# Side-chain substitutions in a minibinder for a bacterial stress-response A/B barrel protein

The target is a bacterial stress-response A/B barrel domain-containing protein.

Target sequence: MIRHCVFIRFKPTISPAYKAELFNEIDSLKDRLPGMAAVHIGTNVSPEEGMDKGFGDGFIVDFEDSFSRDAYLADPEHRETGARLVAAAEGGIAGILVYDLETDD

Starting binder sequence: GKSRAEQRAEVAAELAELYAEAKRLLAAYEATDDRDLAENGGEPNPENRAYFERLIRELDGKFRARRQELRRLR

A model of the two together, with the target as the first chain:
Amino acid sequence: MIRHCVFIRFKPTISPAYKAELFNEIDSLKDRLPGMAAVHIGTNVSPEEGMDKGFGDGFIVDFEDSFSRDAYLADPEHRETGARLVAAAEGGIAGILVYDLETDD
Amino acid sequence: GKSRAEQRAEVAAELAELYAEAKRLLAAYEATDDRDLAENGGEPNPENRAYFERLIRELDGKFRARRQELRRLR
């Protein structure tokens, strides 16, 4: 399984409603894309203050395999939502942290 | 017949070939959609998107079948 982790440092002007809109668009892709098993959306709730580097919001997508992850990345609706996420992030791509974990499940 | 080890190696090779095919397909999808948007004033070509989505679903089916076979051969 591939756990595609995306953590975002949003610009201070981005409303909670707009963050939810963008994240719901990502979540809705699991209804159409193969092997997109789950989407976990949230904010940082770690008690280790100061360690998130400002990346306070994000999501994790569980993919069955690397093909499912790659199909998601290539998907035009994902690419459109992704461009809006970059535009909403503080410093553009500098405000987005992507990390893919491969796990046995 | 073939040994279990030989059967596993064949399935692994098929998965590697499917991954290579998938990379080419997804690259073609991105390139085609980018071209369609550029040529049509930002409008997608829905027939091209449907074509690639069908091929992606077909490849996904092959991946699932091969991964299931590999697990069976443990």

All structures and effects on binding described here are computed rather than measured, and reflect how a predictive model judges the interface.

## The helical face and its charged rim

The first trial, L26Y, is expected to reduce affinity relative to the starting design. On the binder's first helix, L26 rests against target residues D70, A71 and A74. With tyrosine there, the binder cannot be placed reliably, perhaps because the ring is too bulky to lie so close to the target helix. The starting design remains the current lead.

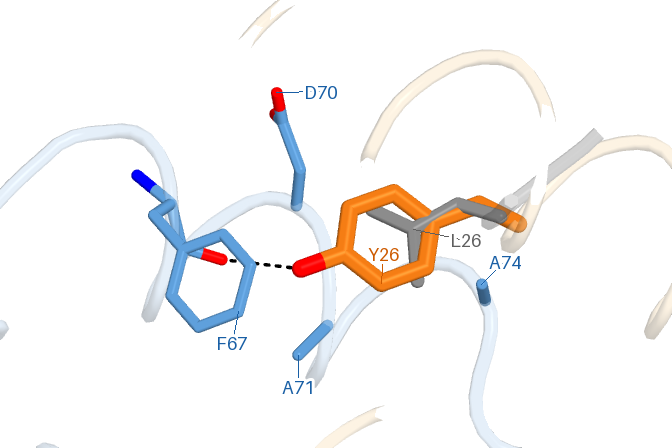
Binder substitution L26Y beside target F67, D70, A71 and A74, with the old side chain in gray, the new one in orange and target residues in blue. Each close-up shows one of several predicted models, with close polar atoms joined by dashes; only those that persist from model to model count as bonds in the text.

R49G, on the second helix, gives a poorer predicted binder and is set aside. The arginine lies against target P76 and forms a salt bridge with target E80. Glycine can supply neither contact and also tends to loosen helices, so either effect may underlie the variant's uncertain placement.

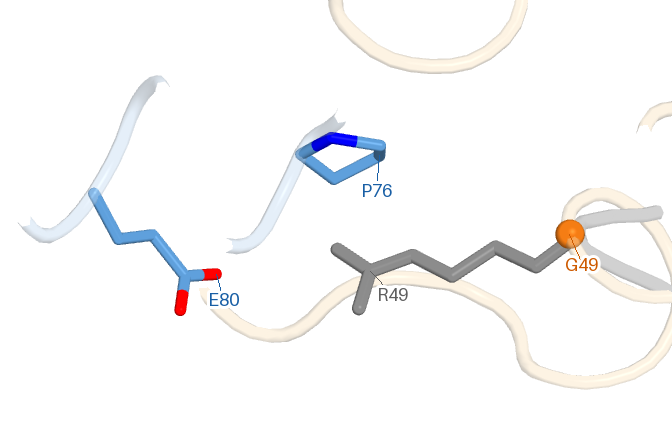
R49G, laid onto the earlier design's pose, with target P76 and E80.

The combination E30Y+D60L+F63W is expected to reduce affinity and is dropped. In the current lead, binder E30 touches target A74, binder D60 meets target P34 and F67, and binder F63 also leans on that phenylalanine. The bulkier or less polar replacements leave no well-defined complex, and the loss cannot be assigned to any one of them.

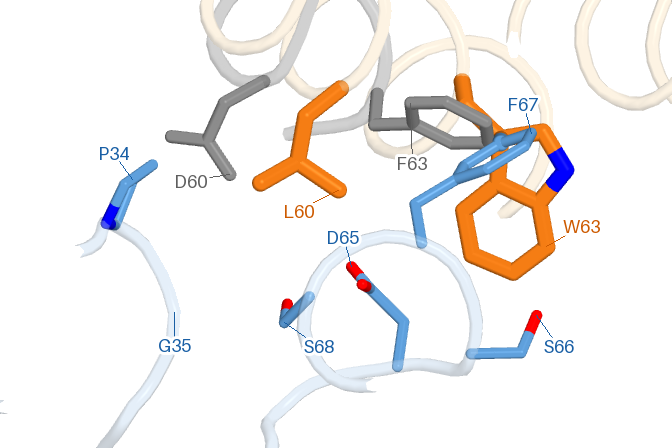
D60L and F63W with target P34, G35, D65, S66, F67 and S68.

With R67T, the design is a poorer predicted binder, so arginine stays. Binder R67, late in the second helix, lies against target D65. Threonine is probably too short to reach that loop and is less suited to a helix, although the modelled complex is too uncertain to confirm either explanation.

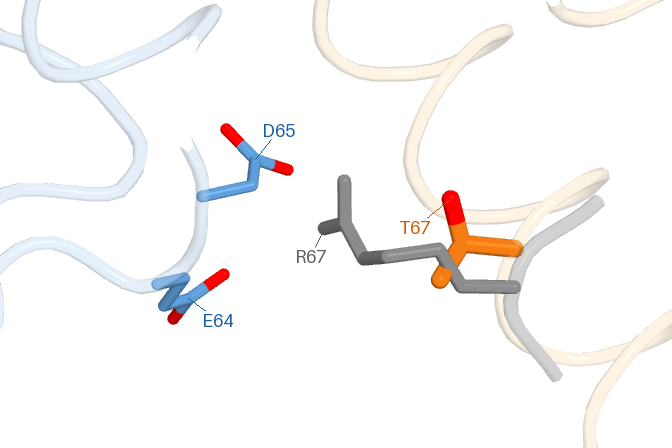
R67T near target E64 and D65.

D34S is expected to reduce affinity and is not kept. Binder D34 ties the end of the first helix to target R79 through a salt bridge. Neutral serine cannot reproduce this charge pairing, which may be why the variant finds no dependable position on the target.

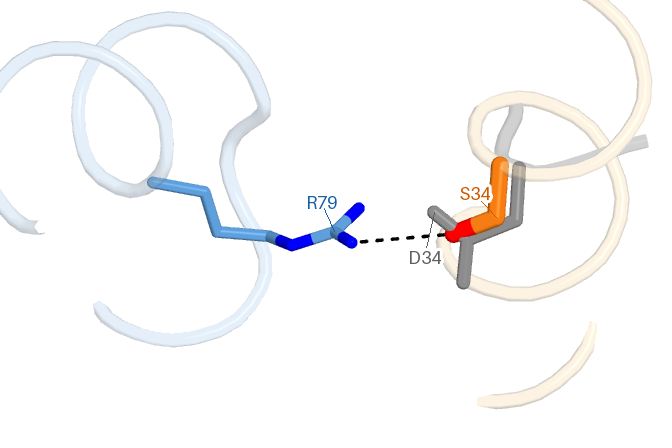
D34S with target R79.

The next trial, E53I, yields a poorer predicted binder. Binder E53 forms a salt bridge with target R32 while sitting near the like charge of target D75. Isoleucine would remove both attraction and repulsion, and the resulting arrangement is unresolved. A polar partner for R32 seems to matter more than relief from D75, and glutamate is retained.

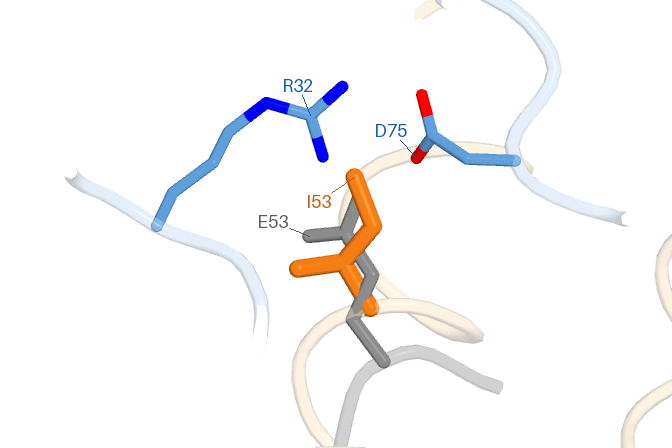
E53I with target R32 and D75.

Reversing a charge with R64E is expected to reduce affinity. Binder R64 only grazes target E64, so there is little direct contact to lose. The variant has no reliable placement, but repulsion between the new carboxylate and the target's acidic loop is a plausible cause. The starting design is still the current lead.

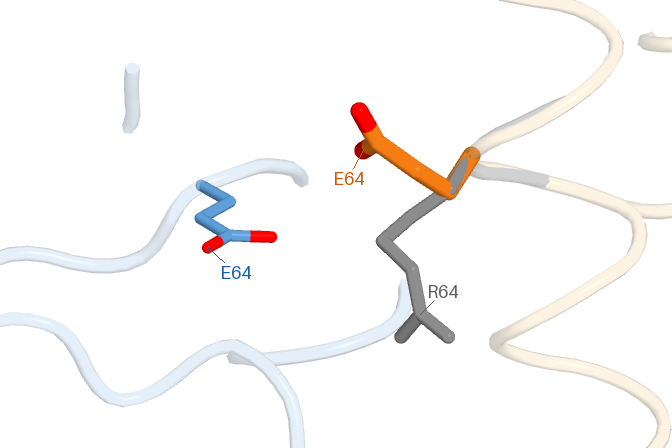
Binder R64E, laid onto the earlier design's pose, with target E64.

## Around target F67 and P76

F63I is expected to enhance affinity greatly. Like the phenylalanine before it, binder I63 contacts target F67, and the new interactions appear on the other helix: binder Y19 gains a hydrogen bond to target D65, and binder Y19 and L26 both come against target F67. The smaller side chain may let the two helices settle more closely around this ring. The variant becomes the current lead.

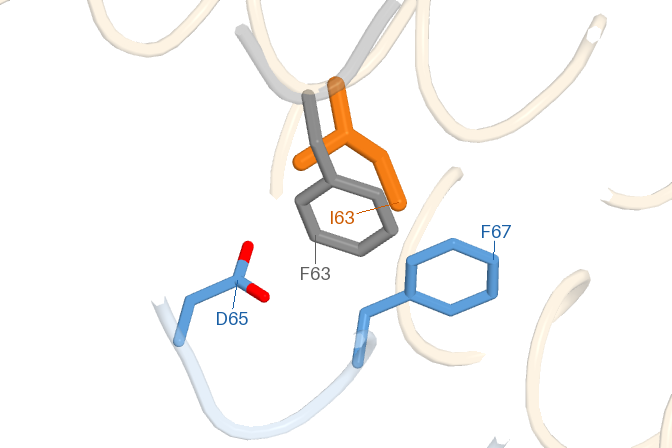
F63I with target D65 and F67.

Y29M+D33H+E53Y leaves predicted affinity about the same and is not carried forward. Binder M29 and H33 preserve the contacts with target P76, and M29 also reaches target A74. Binder Y53 trades the salt bridge for hydrogen bonds to target R32 and D75, and touches target L33. Elsewhere, binder E30 gains a salt bridge to target R79, while binder R49 leaves target P76 and E80 for E77, near the like charge of R32. Gains and losses appear to cancel.

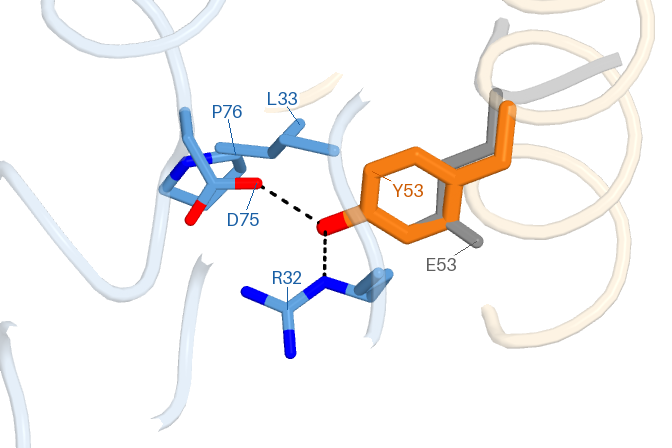
E53Y with target R32, L33, D75 and P76.

On its own, Y29M makes a far poorer predicted binder and is rejected. Binder Y29 lies against target P76, a favorable pairing of an aromatic ring with proline, and with methionine the complex becomes ill-defined. Because the same substitution is tolerated in the preceding trial, D33H, E53Y or both presumably compensate for it there.

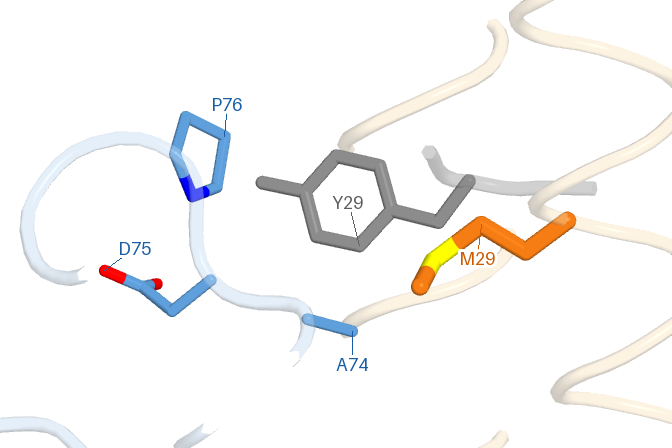
Y29M with target A74, D75 and P76.

One helical turn along, D33M is expected to reduce affinity. Methionine still touches target P76, and binder Y29 gains contact with target A74. However, binder R49 switches its salt bridge from target E80 to E77 and approaches target R32, while binder I56 loses target P34. The cost may lie in these indirect shifts, and the current lead keeps D33.

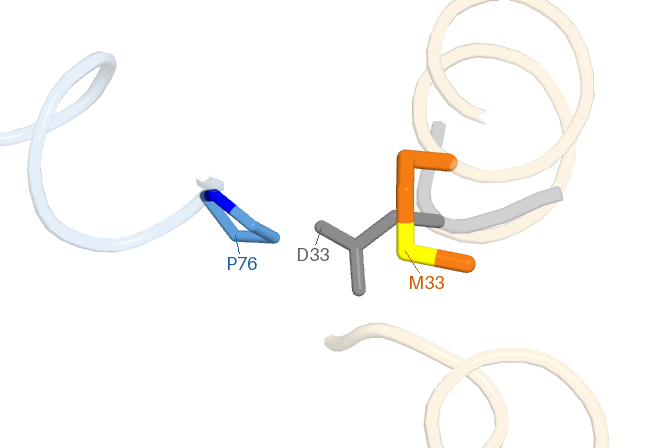
D33M with target P76.

E30V produces a better predicted binder. In the current lead, binder E30 lies against target A74 and R79 without forming a salt bridge, and valine keeps only the A74 contact. A compact nonpolar side chain plausibly suits the alanine's methyl group better than a carboxylate, which is costly to shield from water. The current lead now carries E30V+F63I.

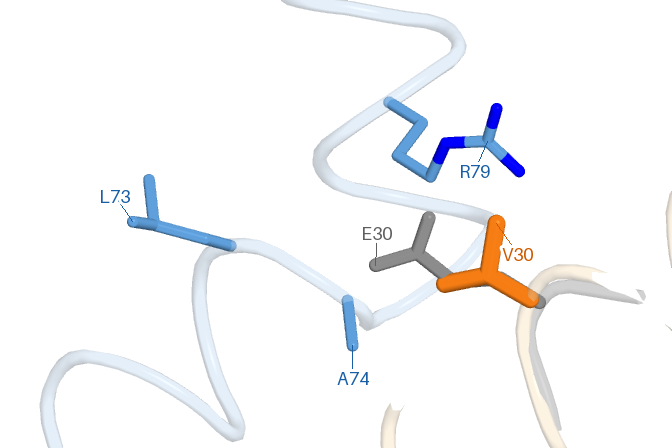
E30V with target L73, A74 and R79.

## Target R32 and the helix from F67 to A74

E53K is expected to reduce affinity sharply and is discarded. The binder's salt bridge to target R32 gives way to a close approach of positive charges, and binder I56 and L59 both lose contact with target F67. Repulsion at the rim seems to disturb the seating of the second helix on the hydrophobic center.

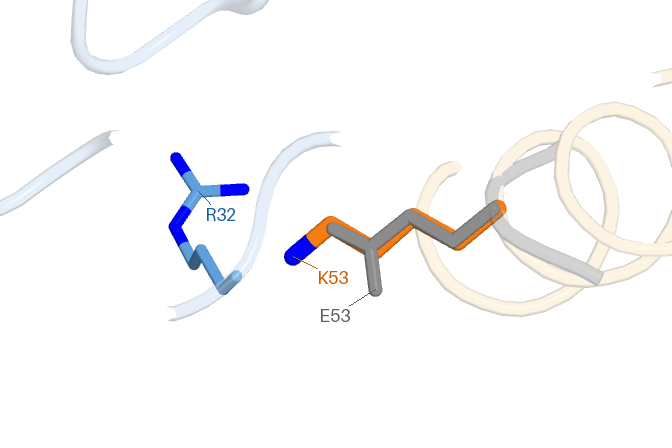
E53K with target R32.

The trial of L26A+D34R+L59F gives a much poorer predicted binder, with no trustworthy placement. Alanine shortens the binder side chain that spans target F67, D70, A71 and A74. Arginine puts a positive charge where binder D34 pairs with target R79, and phenylalanine adds bulk where binder L59 meets target F67. Any of these could contribute, and none is kept.

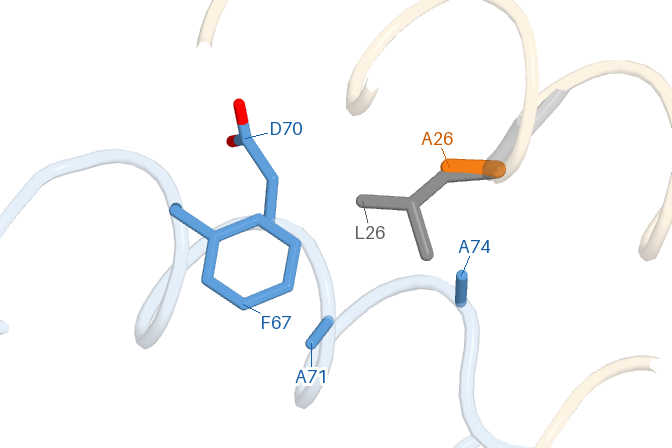
L26A, laid onto the earlier design's pose, with target F67, D70, A71 and A74.

Together, D33N+L59E+I63Y are expected to reduce affinity greatly, leaving the current lead unchanged. Binder D33 touches target P76, and binder L59 and I63 both contact target F67. The variant's binding geometry is uncertain. A charge and a large ring beside that phenylalanine look more disruptive than the conservative change to asparagine, but the trial does not separate them.

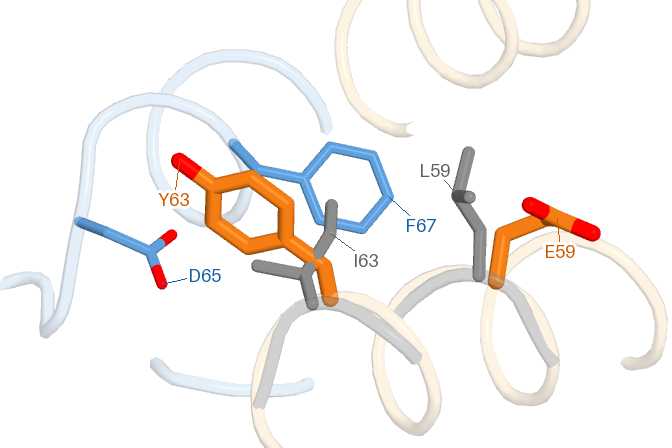
I63Y and L59E with target D65 and F67.

L26R is a far poorer predicted binder and is not adopted. Binder L26 covers target F67, D70, A71 and A74. Although arginine might in principle pair with the aspartate, no convincing complex emerges, suggesting that this mostly nonpolar patch does not accommodate a long, charged side chain.

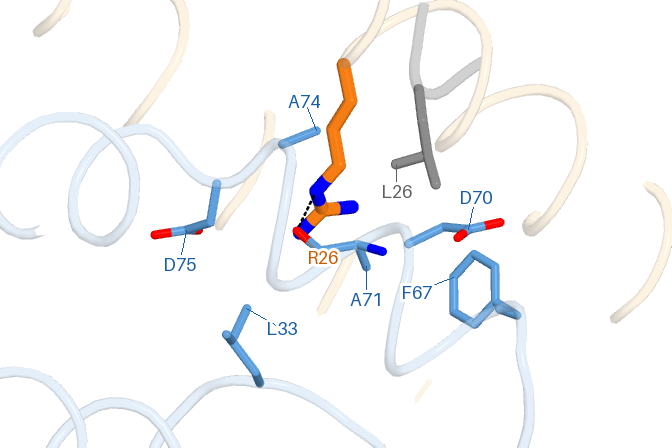
L26R with target L33, F67, D70, A71, A74 and D75.

L26Y, now made alongside the retained V30 and I63, is expected to reduce affinity by a wide margin. The tyrosine keeps leucine's contacts and adds a hydrogen bond to the backbone of target F67. Yet binder I56 loses target F67, and binder R67 loses a hydrogen bond to the backbone of target E64. The larger ring may fit locally only by displacing the second helix, and leucine stays.

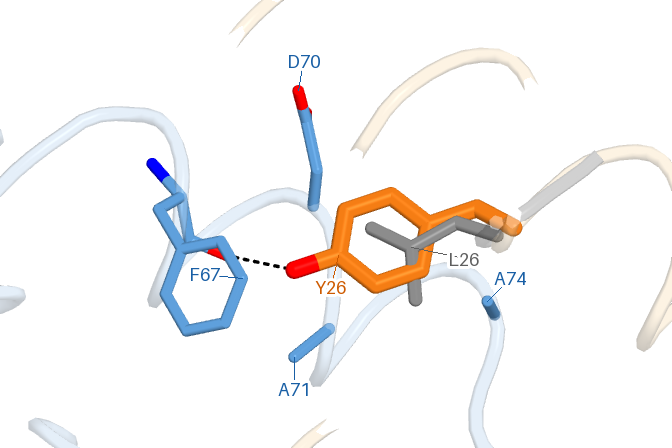
L26Y with target F67, D70, A71 and A74.

## Beside the target's P34 and E64 loops

A22G+I56V+D60A is expected to enhance affinity and becomes the current lead. Binder V56 and A60 retain their predecessors' contacts with target P34 and F67, whereas binder G22 only brushes the ring that alanine rests against. Binder R67 loses a salt bridge to target D65. The contacts do not explain the gain. Smaller side chains, or removal of a charge from a nonpolar patch, may help, but no single substitution can be credited.

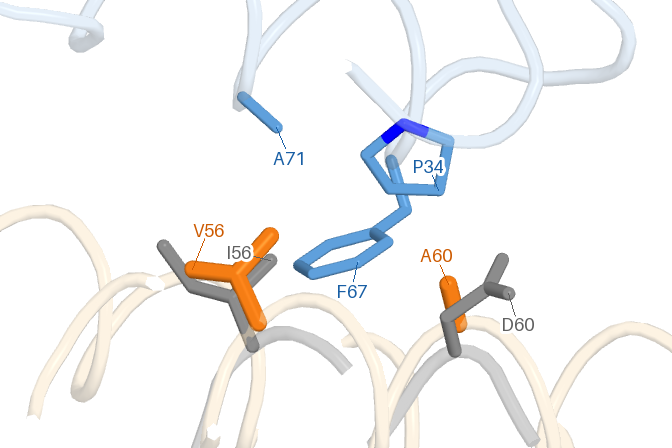
I56V and D60A with target P34, F67 and A71.

R64G is expected to leave affinity essentially unchanged and is not carried forward. In the current lead, binder R64 forms a salt bridge with target E64, while glycine makes no lasting contact. The bridge therefore appears dispensable, which fits the view that the earlier R64E suffers from its added negative charge.

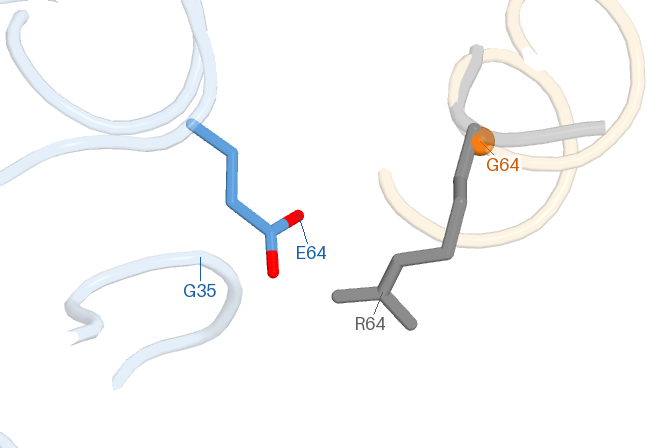
Binder R64G with target G35 and E64.

## The interface as a whole

The best design of the series carries A22G+E30V+I56V+D60A+F63I. It is a far better predicted binder than the starting design, and its interface is modelled with confidence.

Final binder sequence: GKSRAEQRAEVAAELAELYAEGKRLLAAYVATDDRDLAENGGEPNPENRAYFERLVRELAGKIRARRQELRRLR

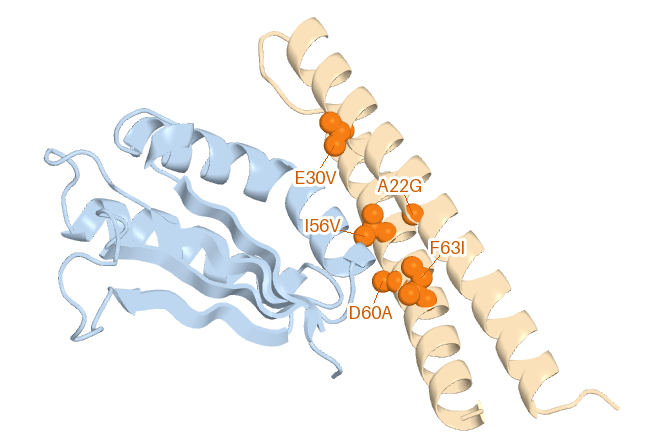
The whole final complex, with the target in pale blue, the binder in pale orange and the side chains that differ from the start as orange spheres.

The predictions favor a binder that surrounds target F67 and neighboring P34 with nonpolar side chains of modest size. On the binder, isoleucine at position 63 is strongly preferred to phenylalanine, and leucine at 26 to tyrosine or arginine. Binder L59, V56 and A60 complete this patch, although the last two are supported only as a group with G22. Binder Y19, which is never varied, borders the ring and hydrogen-bonds to target D65.

Toward target A74 and P76, the predictions favor valine at binder position 30 and tyrosine at 29, with aspartate preferred to methionine at 33. At the rim they favor complementary charges: binder D34 opposite target R79, binder R49 opposite target E80, and binder E53 opposite target R32, though a hydrogen-bonding tyrosine at 53 is tolerated in one combination. Arginine is preferred to threonine at binder position 67, beside target D65, while position 64 can do without its salt bridge.

The changes to avoid, on these predictions, are added bulk or charge around target F67, a positive charge facing target R32, a negative charge facing target E64, and loss of the polar partners for target R32, R79 and E80.